# Fitting a helical minibinder to a bacterial aldolase

The target is 2-dehydro-3-deoxy-phosphogluconate aldolase, a bacterial enzyme of sugar breakdown. The site spans several helices and neighbouring loops, where hydrophobic side chains lie among charged ones, many of them acidic.

Target sequence: MSLESITKSRLVPVAVIPSLSSALPLAEALMEAGLPHIEVTLRTDCALEAMRAICKEFPEMTIGAGTILDATVLPELVEMGVTFGVSPGLNPEVIEKAQSLDFQMIPGVITPGEVERGLSMGLKLLKFFPAEAAGGVKMLKALAGPYGHTSVQFVPTGGINAANAQPYLDLKITRAIGGSWFVDQKLVADGDFEQIKTLTRAAIKLATPN

The binder is a 67-residue miniprotein that meets this surface with its first two helices.

Starting design: SEEELAKKILEEYKEKLYEFLKDGKMKKKQYDTYFRILRRLFKDSPYRKEAEEVIKKIEKALKKKER

Structure prediction before any mutation:
Amino acid sequence: MSLESITKSRLVPVAVIPSLSSALPLAEALMEAGLPHIEVTLRTDCALEAMRAICKEFPEMTIGAGTILDATVLPELVEMGVTFGVSPGLNPEVIEKAQSLDFQMIPGVITPGEVERGLSMGLKLLKFFPAEAAGGVKMLKALAGPYGHTSVQFVPTGGINAANAQPYLDLKITRAIGGSWFVDQKLVADGDFEQIKTLTRAAIKLATPN
Amino acid sequence: SEEELAKKILEEYKEKLYEFLKDGKMKKKQYDTYFRILRRLFKDSPYRKEAEEVIKKIEKALKKKER
């Protein structure tokens, strides 16, 4: 399973890479801090080039693409070695195309209808997004109750940080949490990879206390 | 082409590193991450000498600032 490191750490770093020159230093920092995976959002002009560079130079790292809004990018992601995709919502055309490519998608959901649509398409891992704005832990607990007999799990993402992460992590249906506080775009743009490593180590300790 | 992409990558690193140098916010240790990456990327490249020259220029400038 290409998501084993995510399951072990219970963290998905959600990164915006502002320039191509930030890609490899960021990837190296995450791996050095003990987190050999990353979700790179498609919100910058250099995102695809950044993911390609990371896939080439750090083949042991698990790379996901975030903010997938349509299916046209999927063949290129597969070709470069990206192993999973994330979308803010559940678009059946994107999911169907990804399945045809044997490419794992983790679509965002916040309603029972969206969860059930994902389940009917064979999905077992869904992003709860945007987590805090949609009602937070209370909403996720309520949403997950009817599906406790299924194998579905969630990745809560959106507004989560060190101060509010624990209640999400305490839920058995939470596979991992998505967050950006330890890979903040300003830290990346400023080249402050020592701080990124410090924050990443703290995030790992928070999510997997010994 | 691979050579065109390699040159583009080198130019992006140069631009960013010289920006940091002008800005003055980064310390020598923080540059070491970039230096390690540059050396790794261009080890066997026709651009290796140019990459090393970028590193040397920045190291020299950082030593001047320490004085």
């Amino acid at each position: 399973m290409s998501l084993e490191s995510i399951t072990k750490s219970r963290l998905v770093p959600v990164a915006v890479i502002p320039s191509l020159s930030s890609a490899l230093p960021l990837a190296e920092a995450l791996m050095e801090a003990g987190l050999p995976h990353i979700e790179v959002t498609l919100r910058t002009d250099c995102a695809l080039e950044a993911m390609r560079a990371i896939c080439k130079e750090f083949p042991e790292m698990t790379i996901g693409a975030g903010t997938i809004l349509d299916a046209t990018v999927l063949p290129e992601l597969v070709e470069m070695g990206v192993t999973f995709g994330v979308s803010p919502g559940l678009n059946p055309e994107v999911i169907e195309k990804a399945q045809s490519l044997d490419f794992q998608m983790i679509p965002g959901v916040i309603t029972p209808g969206e969860v059930e649509r994902g389940l009917s398409m064979g999905l077992k891992l869904l992003k709860f997004f945007p987590a805090e704005a949609a009602g937070g832990v209370k909403m996720l607990k309520a949403l997950a109750g009817p599906y406790g007999h299924t194998s579905v799990q969630f990745v809560p993402t959106g507004g989560i940080n060190a101060a509010n992460a624990q209640p999400y992590l305490d839920l058995k249906i939470t596979r991992a949490i998505g967050g950006s506080w330890f890979v903040d775009q300003k830290l990346v743009a400023d080249g402050d990879f020592e701080q990124i490593k410090t924050l990443t180590r703290a995030a790992i300790k928070l999510a997997t206390p010994n | 082409s691979e050579e065109e992409l390699a040159k583009k990558i080198l130019e992006e690193y140069k631009e960013k590193l010289y920006e940091f140098l002008k800005d003055g916010k980064m310390k020598k240790k923080q540059y070491d991450t970039y230096f390690r990456i540059l050396r790794r990327l261009f080890k066997d490249s026709p651009y290796r000498k140019e990459a090393e020259e970028v590193i040397k220029k920045i190291e020299k400038a950082l030593k001047k600032k320490e004085r």

At the outset, binder helix 1 runs past the target's E49, L20 and S21 toward A189 and D190. Helix 2 lies over the target's L24, P25 and E28, reaching F193 at one end and E57 and F58 at the other.

None of these binders has been made or tested, so every structure and binding effect here is a prediction. Each variant adds a mutation to the incumbent, the best design so far, and is judged against it.

## Helix 2 beside the target's E57 and F58

The first variant changes R to L at position 40, in helix 2, and predicted binding is reduced. The binder's R40 forms a salt bridge with the target's E57, hydrogen-bonds to that residue's backbone and rests against neighbouring F58. Leucine keeps only the F58 contact. Losing hold of E57 is the likely cost, and new packing between binder R36 and target E28 does not make up for it.

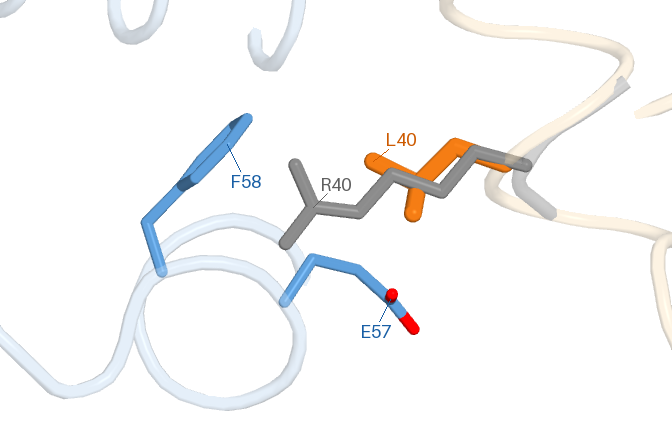
R to L at position 40, with the old side chain in gray, the new one in orange and the target's E57 and F58 in blue. Throughout, dashed lines are the polar contacts of just the one model drawn; only those that persist from model to model count as bonds in the text.

With R to A at position 40, the design is also inferior by the score. Alanine has only a methyl group to offer and makes no lasting contact with the target's E57 or F58. The position appears to need reach, and R40 stays.

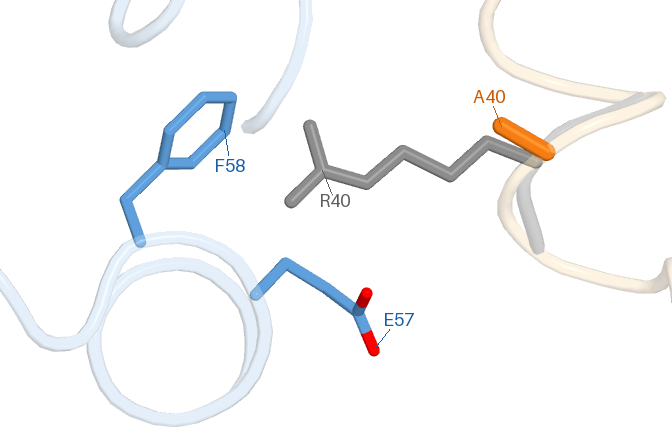
R to A at position 40, beside the target's E57 and F58.

## Helix 1 across the target's L20 and the E49 to E57 helix

Changing A to Y at position 6, early in helix 1, greatly improves predicted binding. Alanine has no stable partner here, whereas tyrosine lies against the target's E57 and hydrogen-bonds to it. A broad ring tipped with a hydroxyl suits glutamate, which has both a hydrocarbon stem and a hydrogen-bond-accepting end, and this probably explains the gain.

Elsewhere, binder E12 gains a hydrogen bond to the backbone of target L20, while binder Y34 loses its packing against target G191. This variant becomes the incumbent.

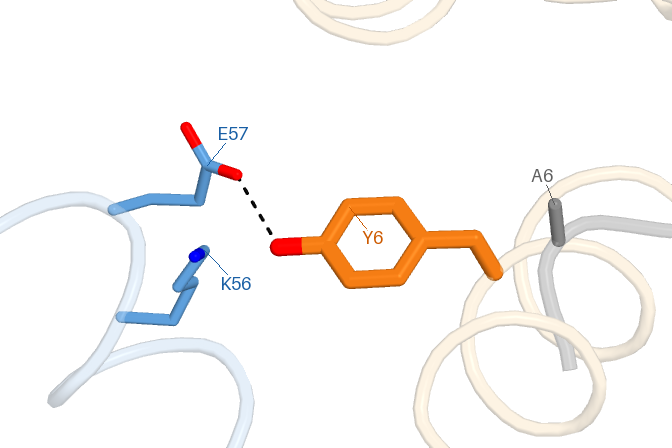
A to Y at position 6, with the target's K56 and E57.

Next comes I to F at position 9, a turn along the same helix, and predicted binding is sharply reduced. Isoleucine sits against the target's L20. Phenylalanine keeps that contact and adds target L24, but the hydrogen bond from binder E12 to the L20 backbone disappears. The contacts alone hardly explain so large a drop, though the rigid ring may be too bulky to let the helix seat well. I9 is kept.

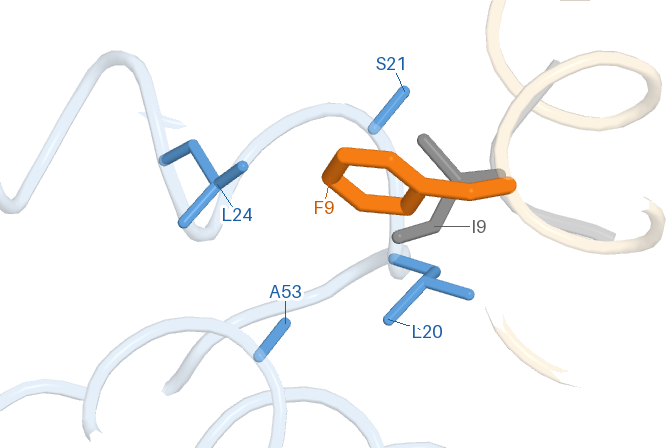
I to F at position 9, among the target's L20, S21, L24 and A53.

The variant with L to R at position 5 is inferior by the score. The binder's L5 nestles among the target's L20, E49, R52 and A53. Arginine gains a salt bridge to E49, but packs only against R52 and brings its positive charge close to target K56. Binder Y6 also abandons target E57 for a hydrogen bond to K56, and binder E12 loses its bond to the target backbone. Poorer packing, repulsion and a displaced neighbour plausibly outweigh the new ion pair.

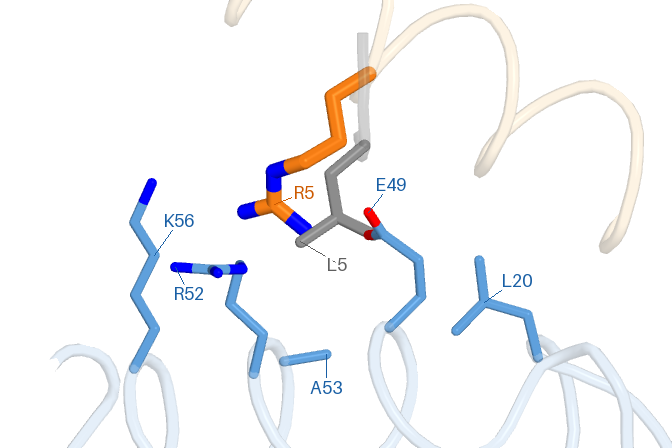
L to R at position 5, with the target's L20, E49, R52, A53 and K56.

Mutating Y to R at position 6 reduces predicted binding. Arginine forms a salt bridge with the target's E57, replacing tyrosine's hydrogen bond and packing. An exposed salt bridge must compete with water, so it may be worth less than a ring that covers part of the surface. Y6 remains.

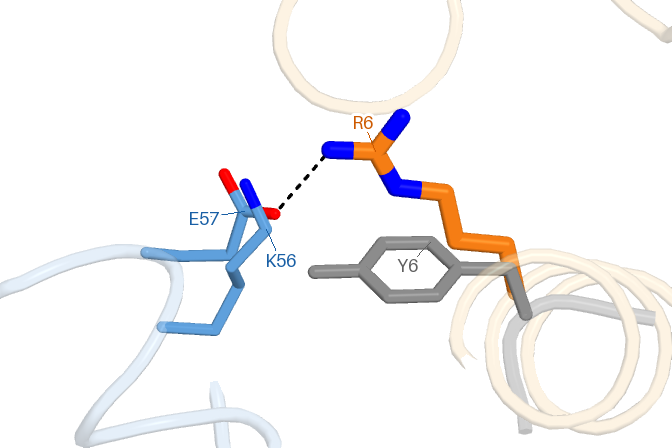
Y to R at position 6, near the target's K56 and E57.

For L to F at position 5, predicted binding is improved. Phenylalanine keeps leucine's contacts with the target's E49, R52 and A53, and exchanges L20 for K56. The ring probably benefits from lying across the hydrocarbon stems of these charged residues without adding a charge of its own.

The gain comes despite the loss of binder E2's salt bridge to target K56, along with binder K8's packing and binder E12's hydrogen bond at target L20. F5 joins Y6 in the incumbent.

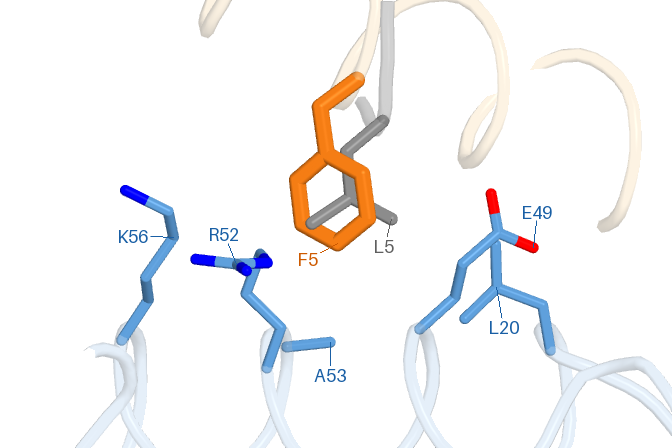
L to F at position 5, among the target's L20, E49, R52, A53 and K56.

Farther along helix 1, E to S at position 12 gives a design that is superior by the score. In the incumbent, glutamate simply leans on the target's L20. Serine instead hydrogen-bonds to target S19 and to the backbone of target S21, and fits against S21 as well. A short polar side chain seems well matched to these nearby groups, and removing a negative charge near an acidic surface may also help. S12 is carried forward with F5 and Y6.

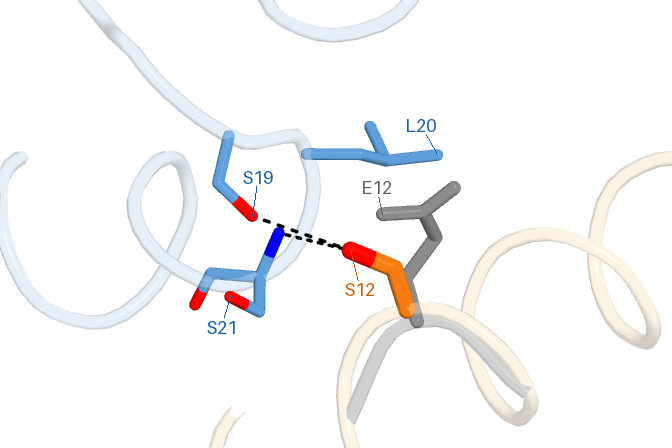
E to S at position 12, with the target's S19, L20 and S21.

## Helix 2 against the target's L24, E57 and F58

With R to W at position 40, predicted binding is essentially unchanged. Tryptophan gives up arginine's salt bridge and backbone hydrogen bond, but packs against both E57 and F58 of the target. Meanwhile, binder Q30 gains a hydrogen bond to the backbone of target D190, and binder Y34 settles against target S21 and G191.

Set beside leucine and alanine, which were tried in an earlier design, this suggests that reaching both E57 and F58 matters more than charge, although the distant gains may also compensate. The incumbent keeps R40.

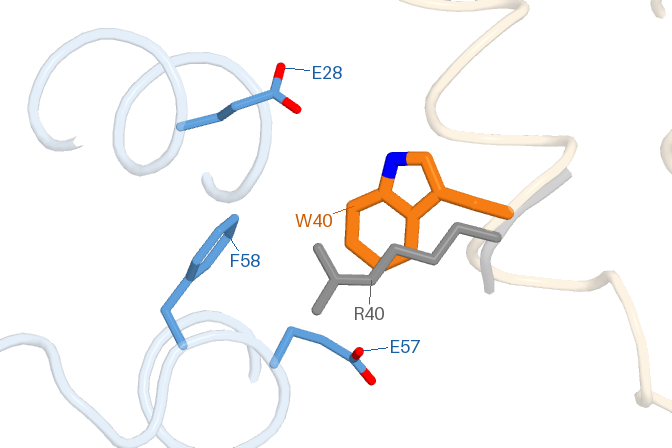
R to W at position 40, with the target's E28, E57 and F58.

One residue along, L to A at position 41 reduces predicted binding. Leucine fills the space against the target's L24 and E57, which alanine only grazes. Helix 1 loses contacts too: F5's packing with target E49, Y6's hydrogen bond to target E57 and S12's to target S19. Binder Y34 and I37 gain some packing, but evidently too little. L41 appears to support the way both helices sit, and it is retained.

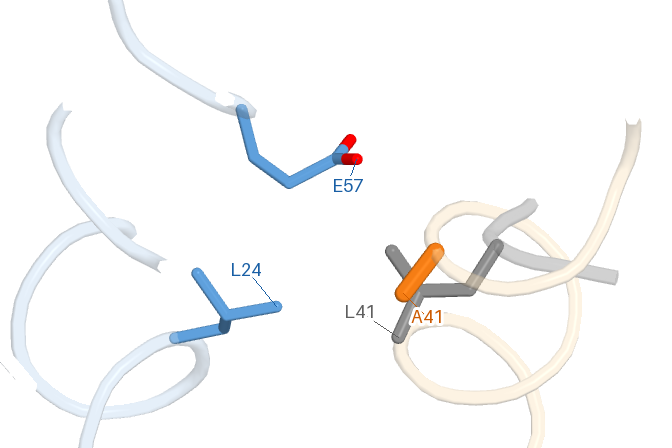
L to A at position 41, beside the target's L24 and E57.

## Around the target's A189 to F193 stretch

The mutation M to S at position 26, in the loop between binder helices 1 and 2, leaves predicted binding about the same. Methionine only brushes the target's D190 and G191, and serine only brushes D190. Binder Q30 and Y34 pick up contacts with the target's D190 backbone and S21 respectively, while binder R40 slips off target F58. There seems to be little to lose at position 26, and the incumbent stands.

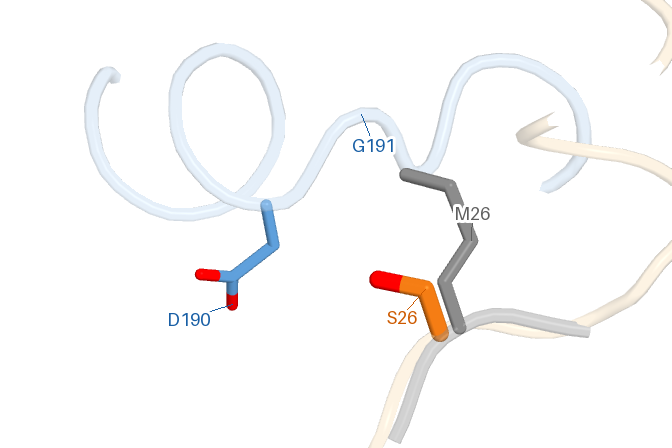
M to S at position 26, near the target's D190 and G191.

In helix 1, K to Y at position 16 is inferior by the score. Lysine rests on the target's S21 and hydrogen-bonds to the backbone of target A189. Tyrosine does the same and adds a bond to the backbone of target G191, while binder Y13 and Q30 gain bonds to the target backbone at S21 and D190. These contacts do not explain the decline. Possibly lysine's positive charge is useful near the target's acidic D190 and D192. K16 stays.

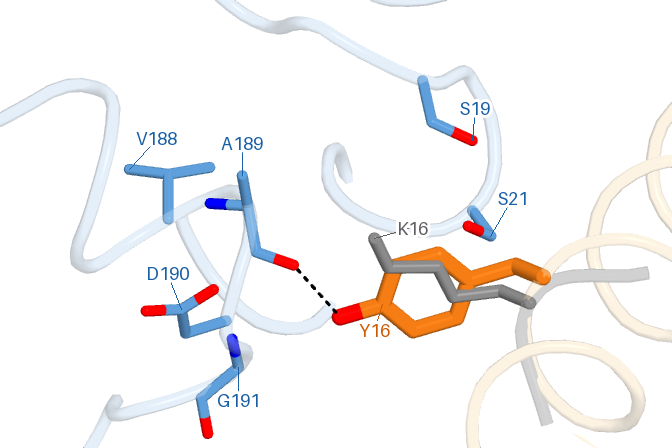
K to Y at position 16, with the target's S19, S21 and V188 through G191.

After T to A at position 33, in helix 2, predicted binding is effectively unchanged. Both side chains merely skim the target's P25, E28 and F193, so threonine probably contributes little. Extra packing by binder Y13, Y34 and R36 brings no clear advantage, and the mutation is not adopted.

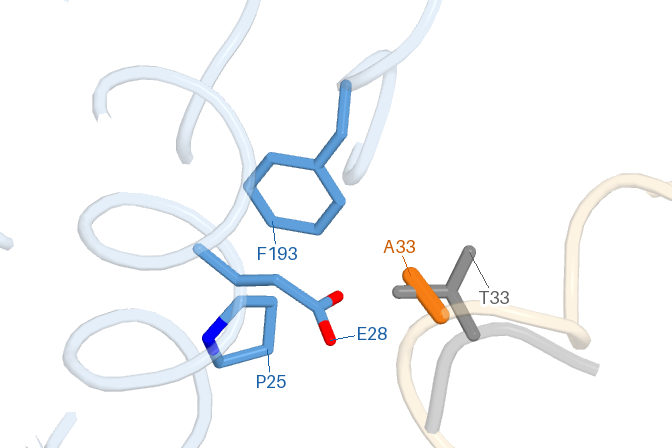
T to A at position 33, with the target's P25, E28 and F193.

Back in the binder's loop, M to F at position 26 is roughly level with the incumbent by the score. The ring turns methionine's glancing touch into real packing against the target's D190, and binder Q30 and Y34 again gain contacts. Since serine and phenylalanine both fare about as well as methionine, this looks like a tolerant position on the rim of the interface. M26 is kept.

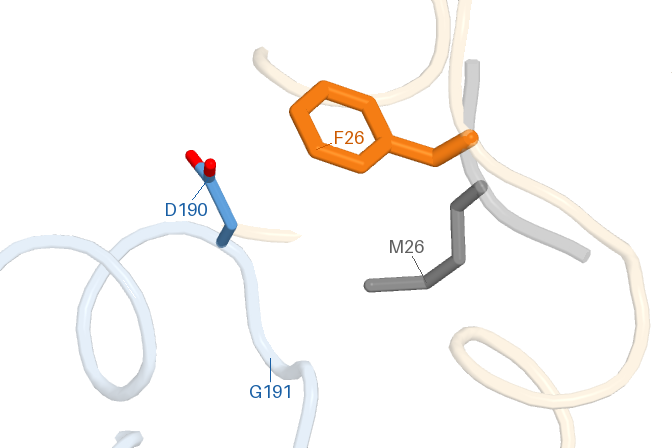
M to F at position 26, beside the target's D190 and G191.

## The tip of helix 1 and the target's K56

Changing E to D at position 2 leaves predicted binding practically unchanged. Glutamate makes only marginal contact with the target's K56 in the incumbent, whereas the shorter aspartate forms a salt bridge with it. An ion pair at the end of a helix is probably too exposed to water to add much, and E2 remains.

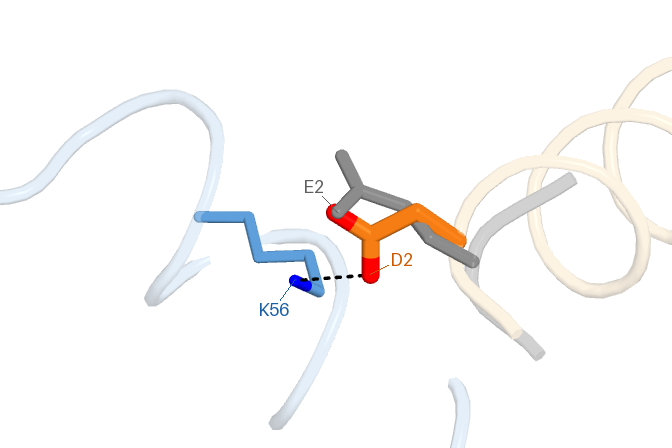
E to D at position 2, with the target's K56.

## The interface as a whole

The best design overall carries L to F at position 5, A to Y at position 6 and E to S at position 12, all in helix 1. Its predicted binding is greatly improved over the start, and its interface is modelled with confidence.

Final design: SEEEFYKKILESYKEKLYEFLKDGKMKKKQYDTYFRILRRLFKDSPYRKEAEEVIKKIEKALKKKER

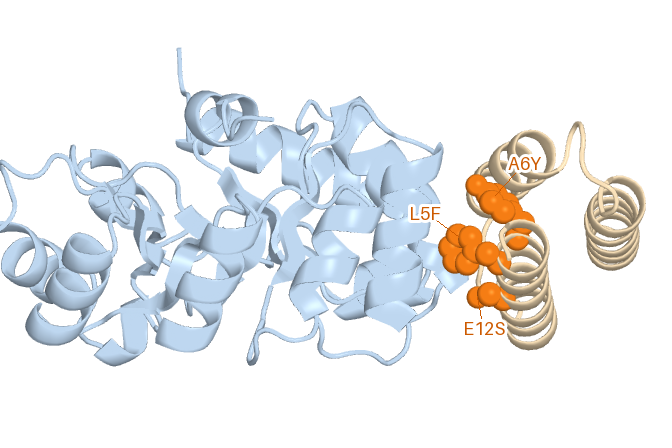
The whole final complex, with the target in pale blue, the binder in pale orange and the side chains that differ from the start as orange spheres.

On binder helix 1, the predictions favor uncharged aromatic rings facing the target's E49 to E57 helix: phenylalanine at position 5 for packing, and tyrosine at position 6 for packing and a hydrogen bond to E57. They prefer isoleucine to phenylalanine at position 9, against target L20. They also favor a small hydrogen-bonding residue at position 12, beside target S19 and S21, and lysine over tyrosine at position 16.

On helix 2, they favor a side chain at position 40 large enough to reach both target E57 and F58, as arginine and tryptophan do, and leucine's hydrophobic bulk at position 41. Binder Y34 and I37 cover the target's L24, P25 and F193, while binder K8, K29 and R36 pair with target E49, E194 and E28, though no variant tests these positions. Binder positions 2, 26 and 33 tolerate the mutations tried.

The predictions disfavor shrinking binder positions 40 or 41, putting an aromatic ring at 9 or 16, and trading packing for an arginine salt bridge at 5 or 6. Charged as this surface is, the modelled gains come from neutral side chains that fit against it.